Biochemist: The target is a nucleotidyltransferase domain-containing protein from Desulfofervidus auxilii, and the binder is a helical miniprotein of 71 residues.

Target sequence: MKQPKEYLPSVRIRFLDRGKILRELKELSLTLKKERQDVISIILFGSLAKGNYTGGSDADIIIIVKHSKKDLVERIFEFRKYFLNCSIPVDVLVYTEEEIKKMQHEGFIDSVMKEGVNLTCL

Starting binder: SNMRLIKLLNKILGLMEKAIEIGDPELLEFSAEQFKVLKKIKYDTDENFEEKLETQEKIQEQLIERIKKAQ

Modelled complex:
């Protein structure tokens, strides 16, 4: 094992097992997609996707849905419950396909699409 | 940006969920009040948008620390 964080024995460091978290997120994402026909894809982004996470990091996900008439708060509330069983906190963003298309030339969405991990692909 | 607001919304909901789990009605009441504040913040033309977000970020950091000390 060659994790640099293990060289600090005088400090209690909680190691985040990225492989385990990814498996949890994939399982939860597939369950959500099966239960919600309006879900197109679920993408992990942020530090966990890039590999620059810490022991205190949260998972960041975007859920892309076909349509929604609900506002930002209602969407987060609606979809956040599907990730409560993950062993780390999960931050949820929810956008429609139409909203993604309008945003795809913005730096944030471009980065998510290029660097993110699609949790609903095989 | 809108991303900061989205993260604050997720975090305060997480704090409310935690308050229910550990049976802390004071934490639940305060977290629910902060959720109401966050719901009113608008990212488009709110003159104090950045200041309101910074205030909420500091409040949530304090709540997280309070939970750590209680556990």
């Amino acid at each position: 094992m060659k994790q640099p964080k293990e060289y600090l024995p005088s400090v209690r460091i909680r190691f985040l097992d990225r492989g385990k978290i990814l498996r949890e997120l994939k399982e939860l994402s597939l369950t959500l997609k099966k239960e919600r026909q309006d879900v197109i894809s679920i993408i992990l982004f942020g530090s966990l996707a890039k590999g620059n996470y810490t022991g205190g990091s949260d998972a960041d996900i975007i859920i892309i849905v076909k349509h929604s008439k609900k506002d930002l708060v209602e969407r987060i509330f609606e979809f956040r419950k599907y990730f409560l069983n993950c062993s780390i906190p999960v931050d949820v963003l929810v956008y429609t396909e139409e909203e993604i298309k309008k945003m795809q030339h913005e730096g944030f969405i471009d980065s998510v699409m290029k660097e993110g991990v699609n949790l609903t692909c095989l | 940006s809108n991303m900061r607001l989205i993260k604050l919304l997720n975090k305060i909901l997480g704090l409310m969920e935690k308050a229910i789990e550990i049976g802390d009605p004071e934490l639940l009441e305060f977290s629910a009040e902060q959720f109401k504040v966050l719901k009113k913040i608008k990212y488009d033309t709110d003159e104090n948008f950045e200041e309101k977000l910074e205030t909420q970020e500091k409040i949530q950091e304090q709540l997280i620390e309070r939970i750590k000390k209680a556990q």

Where do they meet?

Structural biologist: The target offers a hydrophobic helical patch of Leu72, Val73, Ile76 and Phe77, flanked by Asp71, Glu74 and Arg80. Beside it lie strands carrying Asp60, Asp91, Val92 and Leu93. The binder's first helix spans both regions, while its second meets Val73. All structures and binding effects here come from computation, not measurement.

Biochemist: What happens with Asn10 to Gln and Glu17 to Asp, both in the binder's first helix?

Structural biologist: The pair is predicted to destabilize the complex severely. Asn10 originally hydrogen-bonds to the target's Arg80 and the backbone of Val92, while Glu17 forms a salt bridge with Arg80 and touches Leu84. Changing their lengths may spoil that geometry, but the mutant has no reliable placement to inspect.

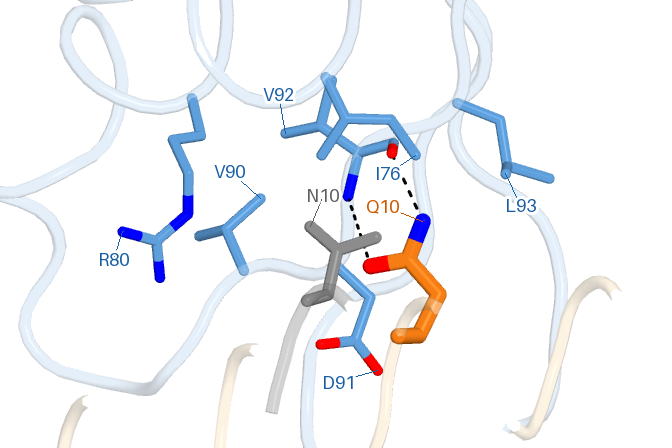
Asn10 to Gln near the target's Arg80, Asp91 and Val92, with the old side chain gray, the new one orange and target residues blue. Only one of the repeated predictions is pictured each time, with dashes for its possible hydrogen bonds; some don't hold up in repeat predictions, and the text doesn't count them.

Biochemist: And Met3 to Val with Lys7 to Glu, earlier in that helix?

Structural biologist: By the score it is far inferior, and its position is uncertain. Met3 lies against the target's Phe45, Leu93 and Phe108, and Lys7 pairs with Asp60 and Asp91. Valine has less reach, and glutamate would face like charges, so either could be responsible.

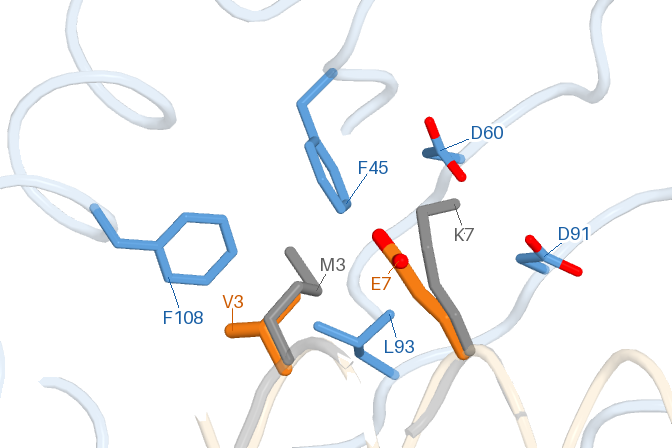
Met3 to Val and Lys7 to Glu, overlaid on the earlier pose, with the target's Phe45, Asp60, Asp91, Leu93 and Phe108.

Biochemist: What about Asn10 to Tyr alone?

Structural biologist: That is expected to reduce affinity sharply. No convincing binding mode emerges, and here a single mutation is the cause. An aromatic ring probably cannot fit where the small amide bonds to the target's Arg80 and Val92.

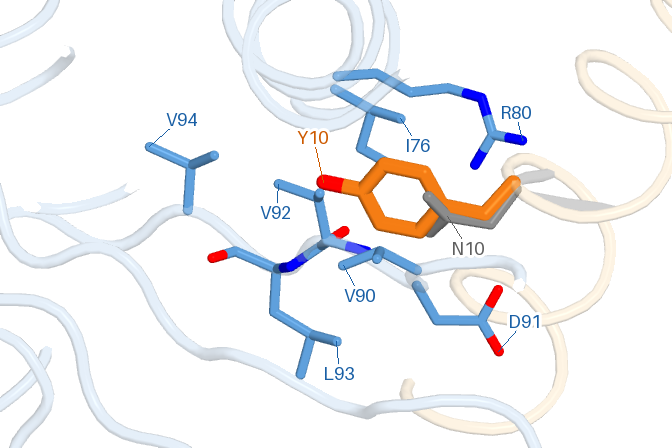
Asn10 to Tyr, overlaid on the earlier pose, near the target's Arg80, Asp91 and Val92.

Biochemist: How does Lys42 to Tyr fare, in the second helix?

Structural biologist: It is predicted to stabilize the complex and becomes the running best. Lysine has no lasting contact, whereas tyrosine rests against the target's Asp71, Leu72 and Val73 and hydrogen-bonds to the backbone of Leu72. The binder's Tyr43 also gains a hydrogen bond to Asp71, although its Leu9 leaves Leu72. The ring plausibly helps by covering more of the patch.

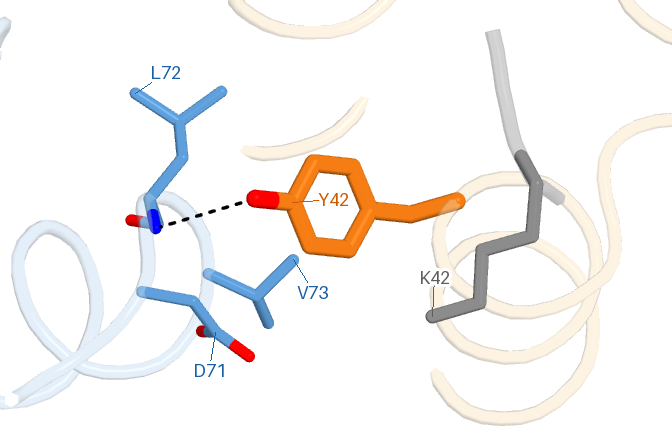
Lys42 to Tyr beside the target's Asp71, Leu72 and Val73, with the old binder overlaid on the new pose.

Biochemist: With Tyr42 in place, what do Asn10 to Gln and Glu17 to His do?

Structural biologist: A large reduction in affinity is expected, with no trustworthy pose. Histidine lacks glutamate's negative charge for the target's Arg80, and glutamine may overshoot asparagine's partners. Their effects cannot be separated.

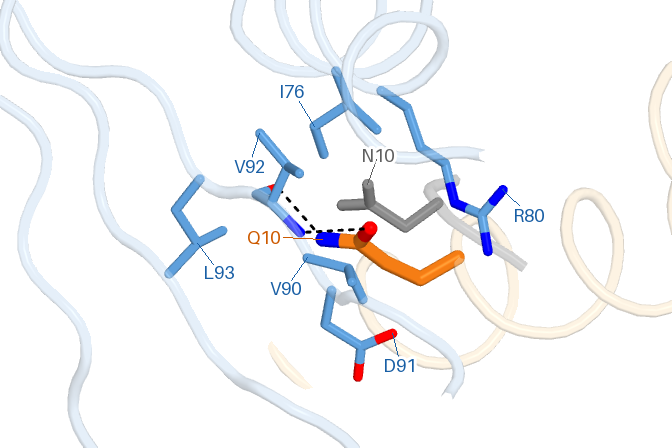
Asn10 to Gln among the target's Ile76, Arg80, Asp91 and Val92.

Biochemist: How about Leu9 to Val in the first helix, with Tyr43 to Arg in the second?

Structural biologist: This mutant is far superior by the score and takes over as the running best. Val9 keeps leucine's contacts with the target's Val73 and Ile76. The binder's Ile6 and Leu13 now reach Ile76, and its Phe35 reaches Phe77, suggesting that a smaller residue lets the helices settle closer. Arg43 gives up tyrosine's hold on the target's Asp71 without a steady replacement, while Lys7 loses Asp60 and Tyr42 loses its backbone hydrogen bond. Better packing may outweigh those losses, but the credit belongs to the pair.

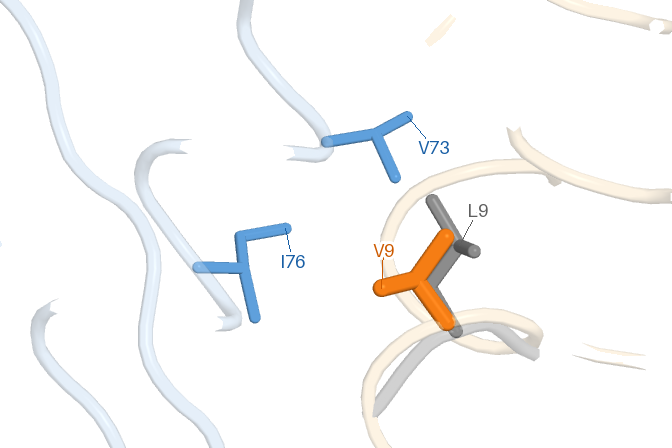
Leu9 to Val beside the target's Val73 and Ile76.

Biochemist: Suppose the second helix then takes Phe35 to Ile and Lys39 to Ser?

Structural biologist: The predicted destabilization is large. Phe35 covers the target's Val73 and Phe77, whereas isoleucine only grazes Val73. Ser39 still touches Val73, as lysine does. Losing the ring is the likelier cause, though it is not isolated.

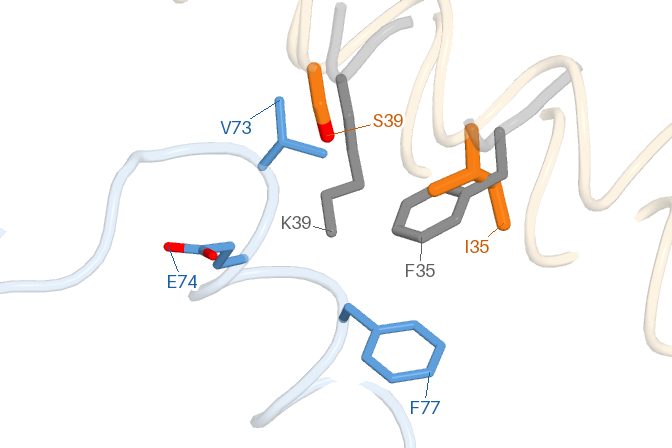
Phe35 to Ile and Lys39 to Ser, with the target's Val73, Glu74 and Phe77.

Biochemist: And Lys7 to Arg, together with Gln62 to Glu in the third helix?

Structural biologist: They are expected to enhance affinity, and both join the running best. Lys7 no longer has a stable partner, but arginine bridges to the target's Asp60 and Asp91, perhaps because its broad guanidinium group spans both acids more easily. The binder's Arg43 also gains a salt bridge with Glu74. Position 62 has no steady target contact either way, so Arg7 is the more plausible contributor, without proof.

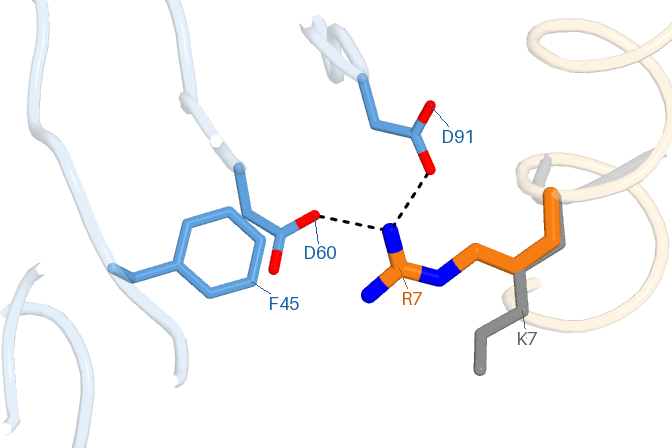
Lys7 to Arg near the target's Phe45, Asp60 and Asp91.

Biochemist: What does Asn2 to Leu do, in the loop at the binder's start?

Structural biologist: Predicted affinity is essentially unchanged, so Asn2 stays. Both side chains touch the target's Leu72, and making that contact more hydrophobic brings no evident benefit.

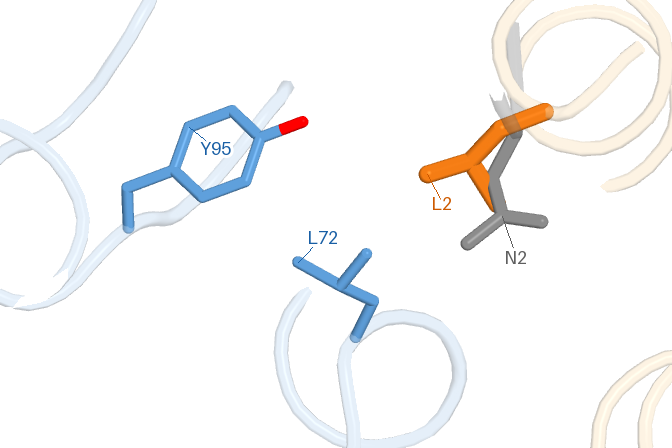
Asn2 to Leu near the target's Leu72 and Tyr95.

Biochemist: What about Glu17 to Asp with Lys39 to Arg?

Structural biologist: It is inferior by the score. Arg39 keeps lysine's contact with the target's Val73 and adds salt bridges to Asp71 and Glu74, but the binder's Arg43 loses Glu74, so the arginines may compete. Asp17 still pairs with the target's Arg80 but no longer reaches Leu84, and the hydrogen bond from the binder's Asn10 to Arg80 disappears. New salt bridges need not mean a net gain.

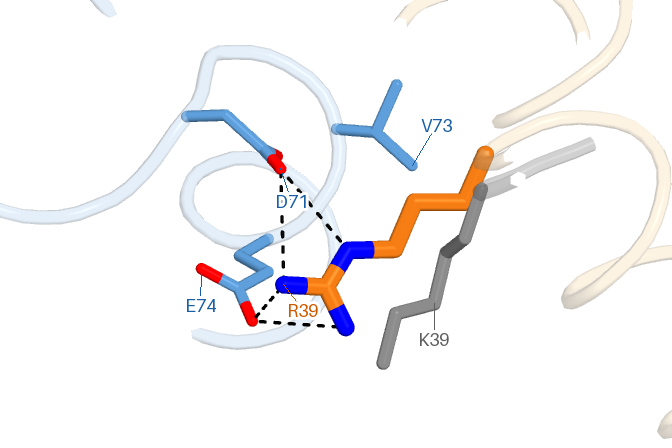
Lys39 to Arg beside the target's Asp71, Val73 and Glu74.

Biochemist: And Asn10 to Trp with Phe35 to Trp?

Structural biologist: Together they are predicted to destabilize the complex greatly, leaving no dependable pose. Tryptophan may crowd the space by the target's Arg80 and Val92, as tyrosine seems to. That alone could account for it, so we learn little about a larger ring against Val73 and Phe77.

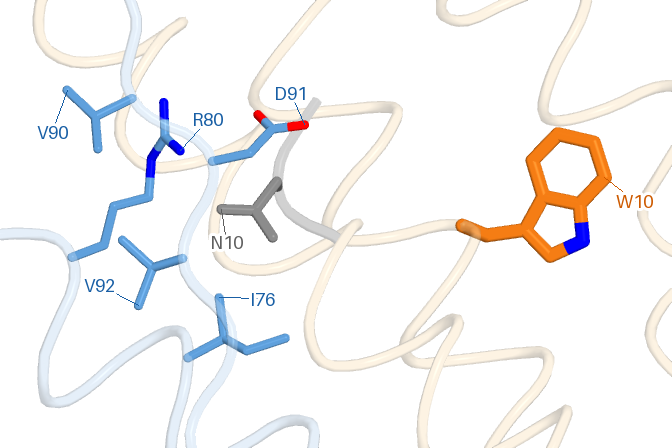
Asn10 to Trp, overlaid on the earlier pose, near the target's Ile76, Arg80 and Val92.

Biochemist: How does Glu17 to Asp behave alongside Arg43 to Lys?

Structural biologist: This combination is expected to reduce affinity. In the running best, Arg43 bridges to the target's Asp71 and Glu74, and lysine hardly reaches either. Asp17 again keeps Arg80 but loses Leu84, and the binder's Asn10 again loses its bond to Arg80. Both mutations preserve charge, which suggests that reach and shape matter too.

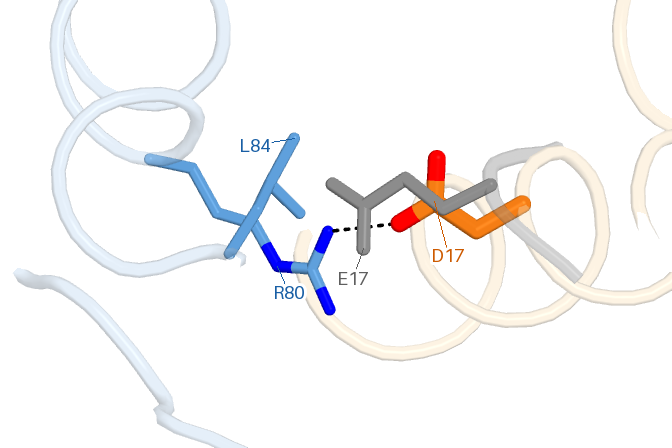
Glu17 to Asp with the target's Arg80 and Leu84.

Biochemist: And Arg7 to Lys with Glu17 to Asp?

Structural biologist: The score ranks it as far inferior. Lysine only brushes the target's Asp60 and Asp91, and the binder's Arg43 lets go of Glu74. Asp17 comes with the same losses as before, at Leu84 and between Asn10 and Arg80. That recurrence suggests glutamate holds the target's Arg80 where Asn10 can reach it, although Asp17 never appears alone.

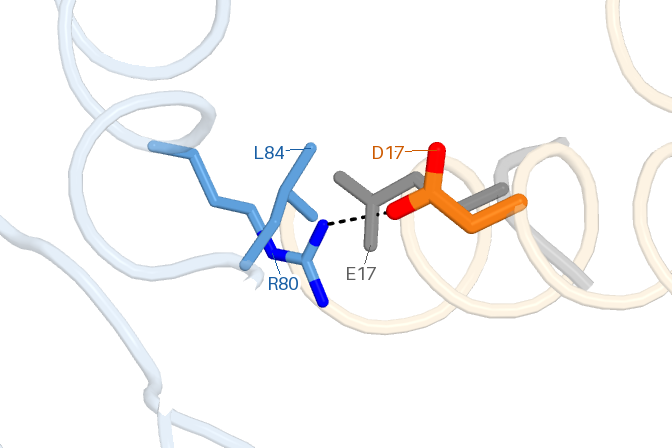
Glu17 to Asp next to the target's Arg80 and Leu84.

Biochemist: What of Glu26 to Asp, in the second helix?

Structural biologist: It is about level by the score and is not kept. Neither acid makes a sustained target contact, so shortening this one presumably disturbs little.

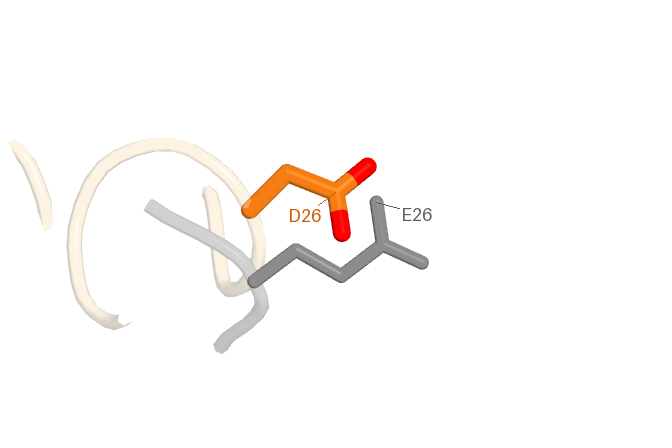
Glu26 to Asp, with no target residue close enough to be drawn.

Biochemist: What follows from Asn10 to Asp and Lys39 to Asn?

Structural biologist: Expected affinity falls steeply, and the binder cannot be placed with confidence. Aspartate matches asparagine's size but lacks its side-chain hydrogen-bond donor, which the target's Val92 backbone may need, and it would bring negative charge near Asp91. Replacing Lys39, which lies on the target's Val73, could also contribute.

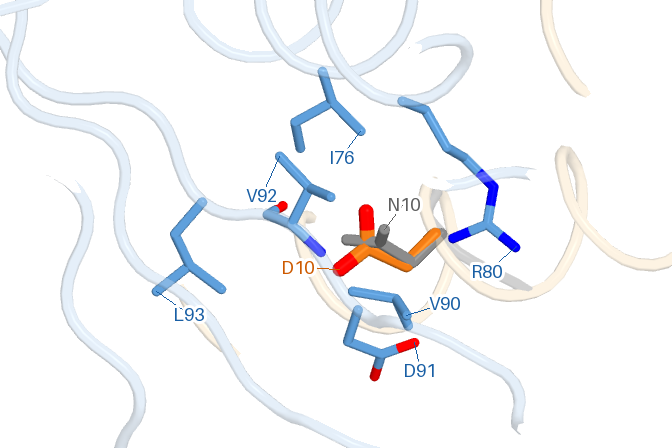
Asn10 to Asp, overlaid on the earlier pose, near the target's Arg80, Asp91 and Val92.

Biochemist: And Asn2 to Ser?

Structural biologist: The predicted stability of the complex hardly moves, and the running best stands. Serine loses the contact with the target's Leu72. As with leucine here, the implication is that this position contributes little.

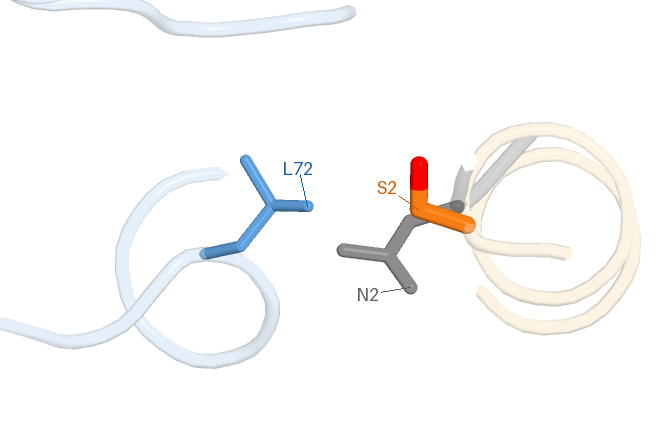
Asn2 to Ser near the target's Leu72.

Biochemist: What does Val9 to Ala do, in the first helix?

Structural biologist: It is predicted to destabilize the complex. Alanine scarcely meets the target's Val73 and Ile76, which valine packs against. The binder's Leu5 and Leu38 pick up Val73, but its Arg43 loses Glu74. A methyl group seems too small for this space, even with help from neighbors.

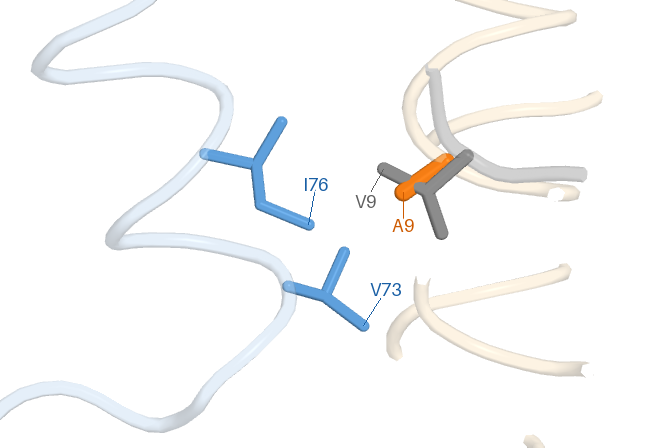
Val9 to Ala beside the target's Val73 and Ile76.

Biochemist: Which design comes out best overall?

Structural biologist: The one carrying Lys7 to Arg, Leu9 to Val, Lys42 to Tyr, Tyr43 to Arg and Gln62 to Glu. It is far superior to the start by the score, and its interface is predicted with confidence.

Final binder: SNMRLIRLVNKILGLMEKAIEIGDPELLEFSAEQFKVLKKIYRDTDENFEEKLETQEKIQEELIERIKKAQ

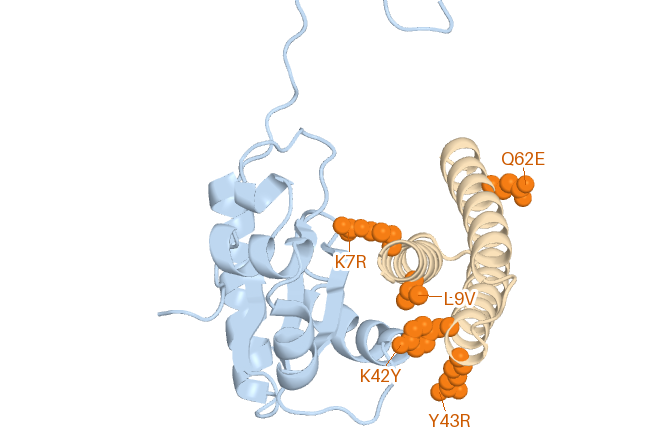
The whole final complex, with the target pale blue, the binder pale orange and side chains that differ from the start as orange spheres.

Biochemist: So what does this target want from a binder?

Structural biologist: The predictions favor close hydrophobic packing over its helical patch, from the binder's Ile6, Val9, Leu13, Phe35 and Tyr42, with Met3 against the target's Leu93 and Phe108. Position 9 seems to suit a mid-sized side chain, and positions 35 and 42 aromatic rings.

Around that core, they favor Asn10 for the target's Arg80 and Val92 backbone, and Glu17 for Arg80 and Leu84. Arginine is preferred at binder position 7, facing Asp60 and Asp91, and at 43, facing Asp71 and Glu74. Positions 2 and 26 tolerate the substitutions tried.

Above all, they argue against replacing Asn10, since every such mutant loses a credible pose. Alanine at 9 is also disfavored. On the weaker evidence of paired mutations, so are shortening Glu17, removing the ring at 35, putting an acid at 7 and trading either arginine for lysine.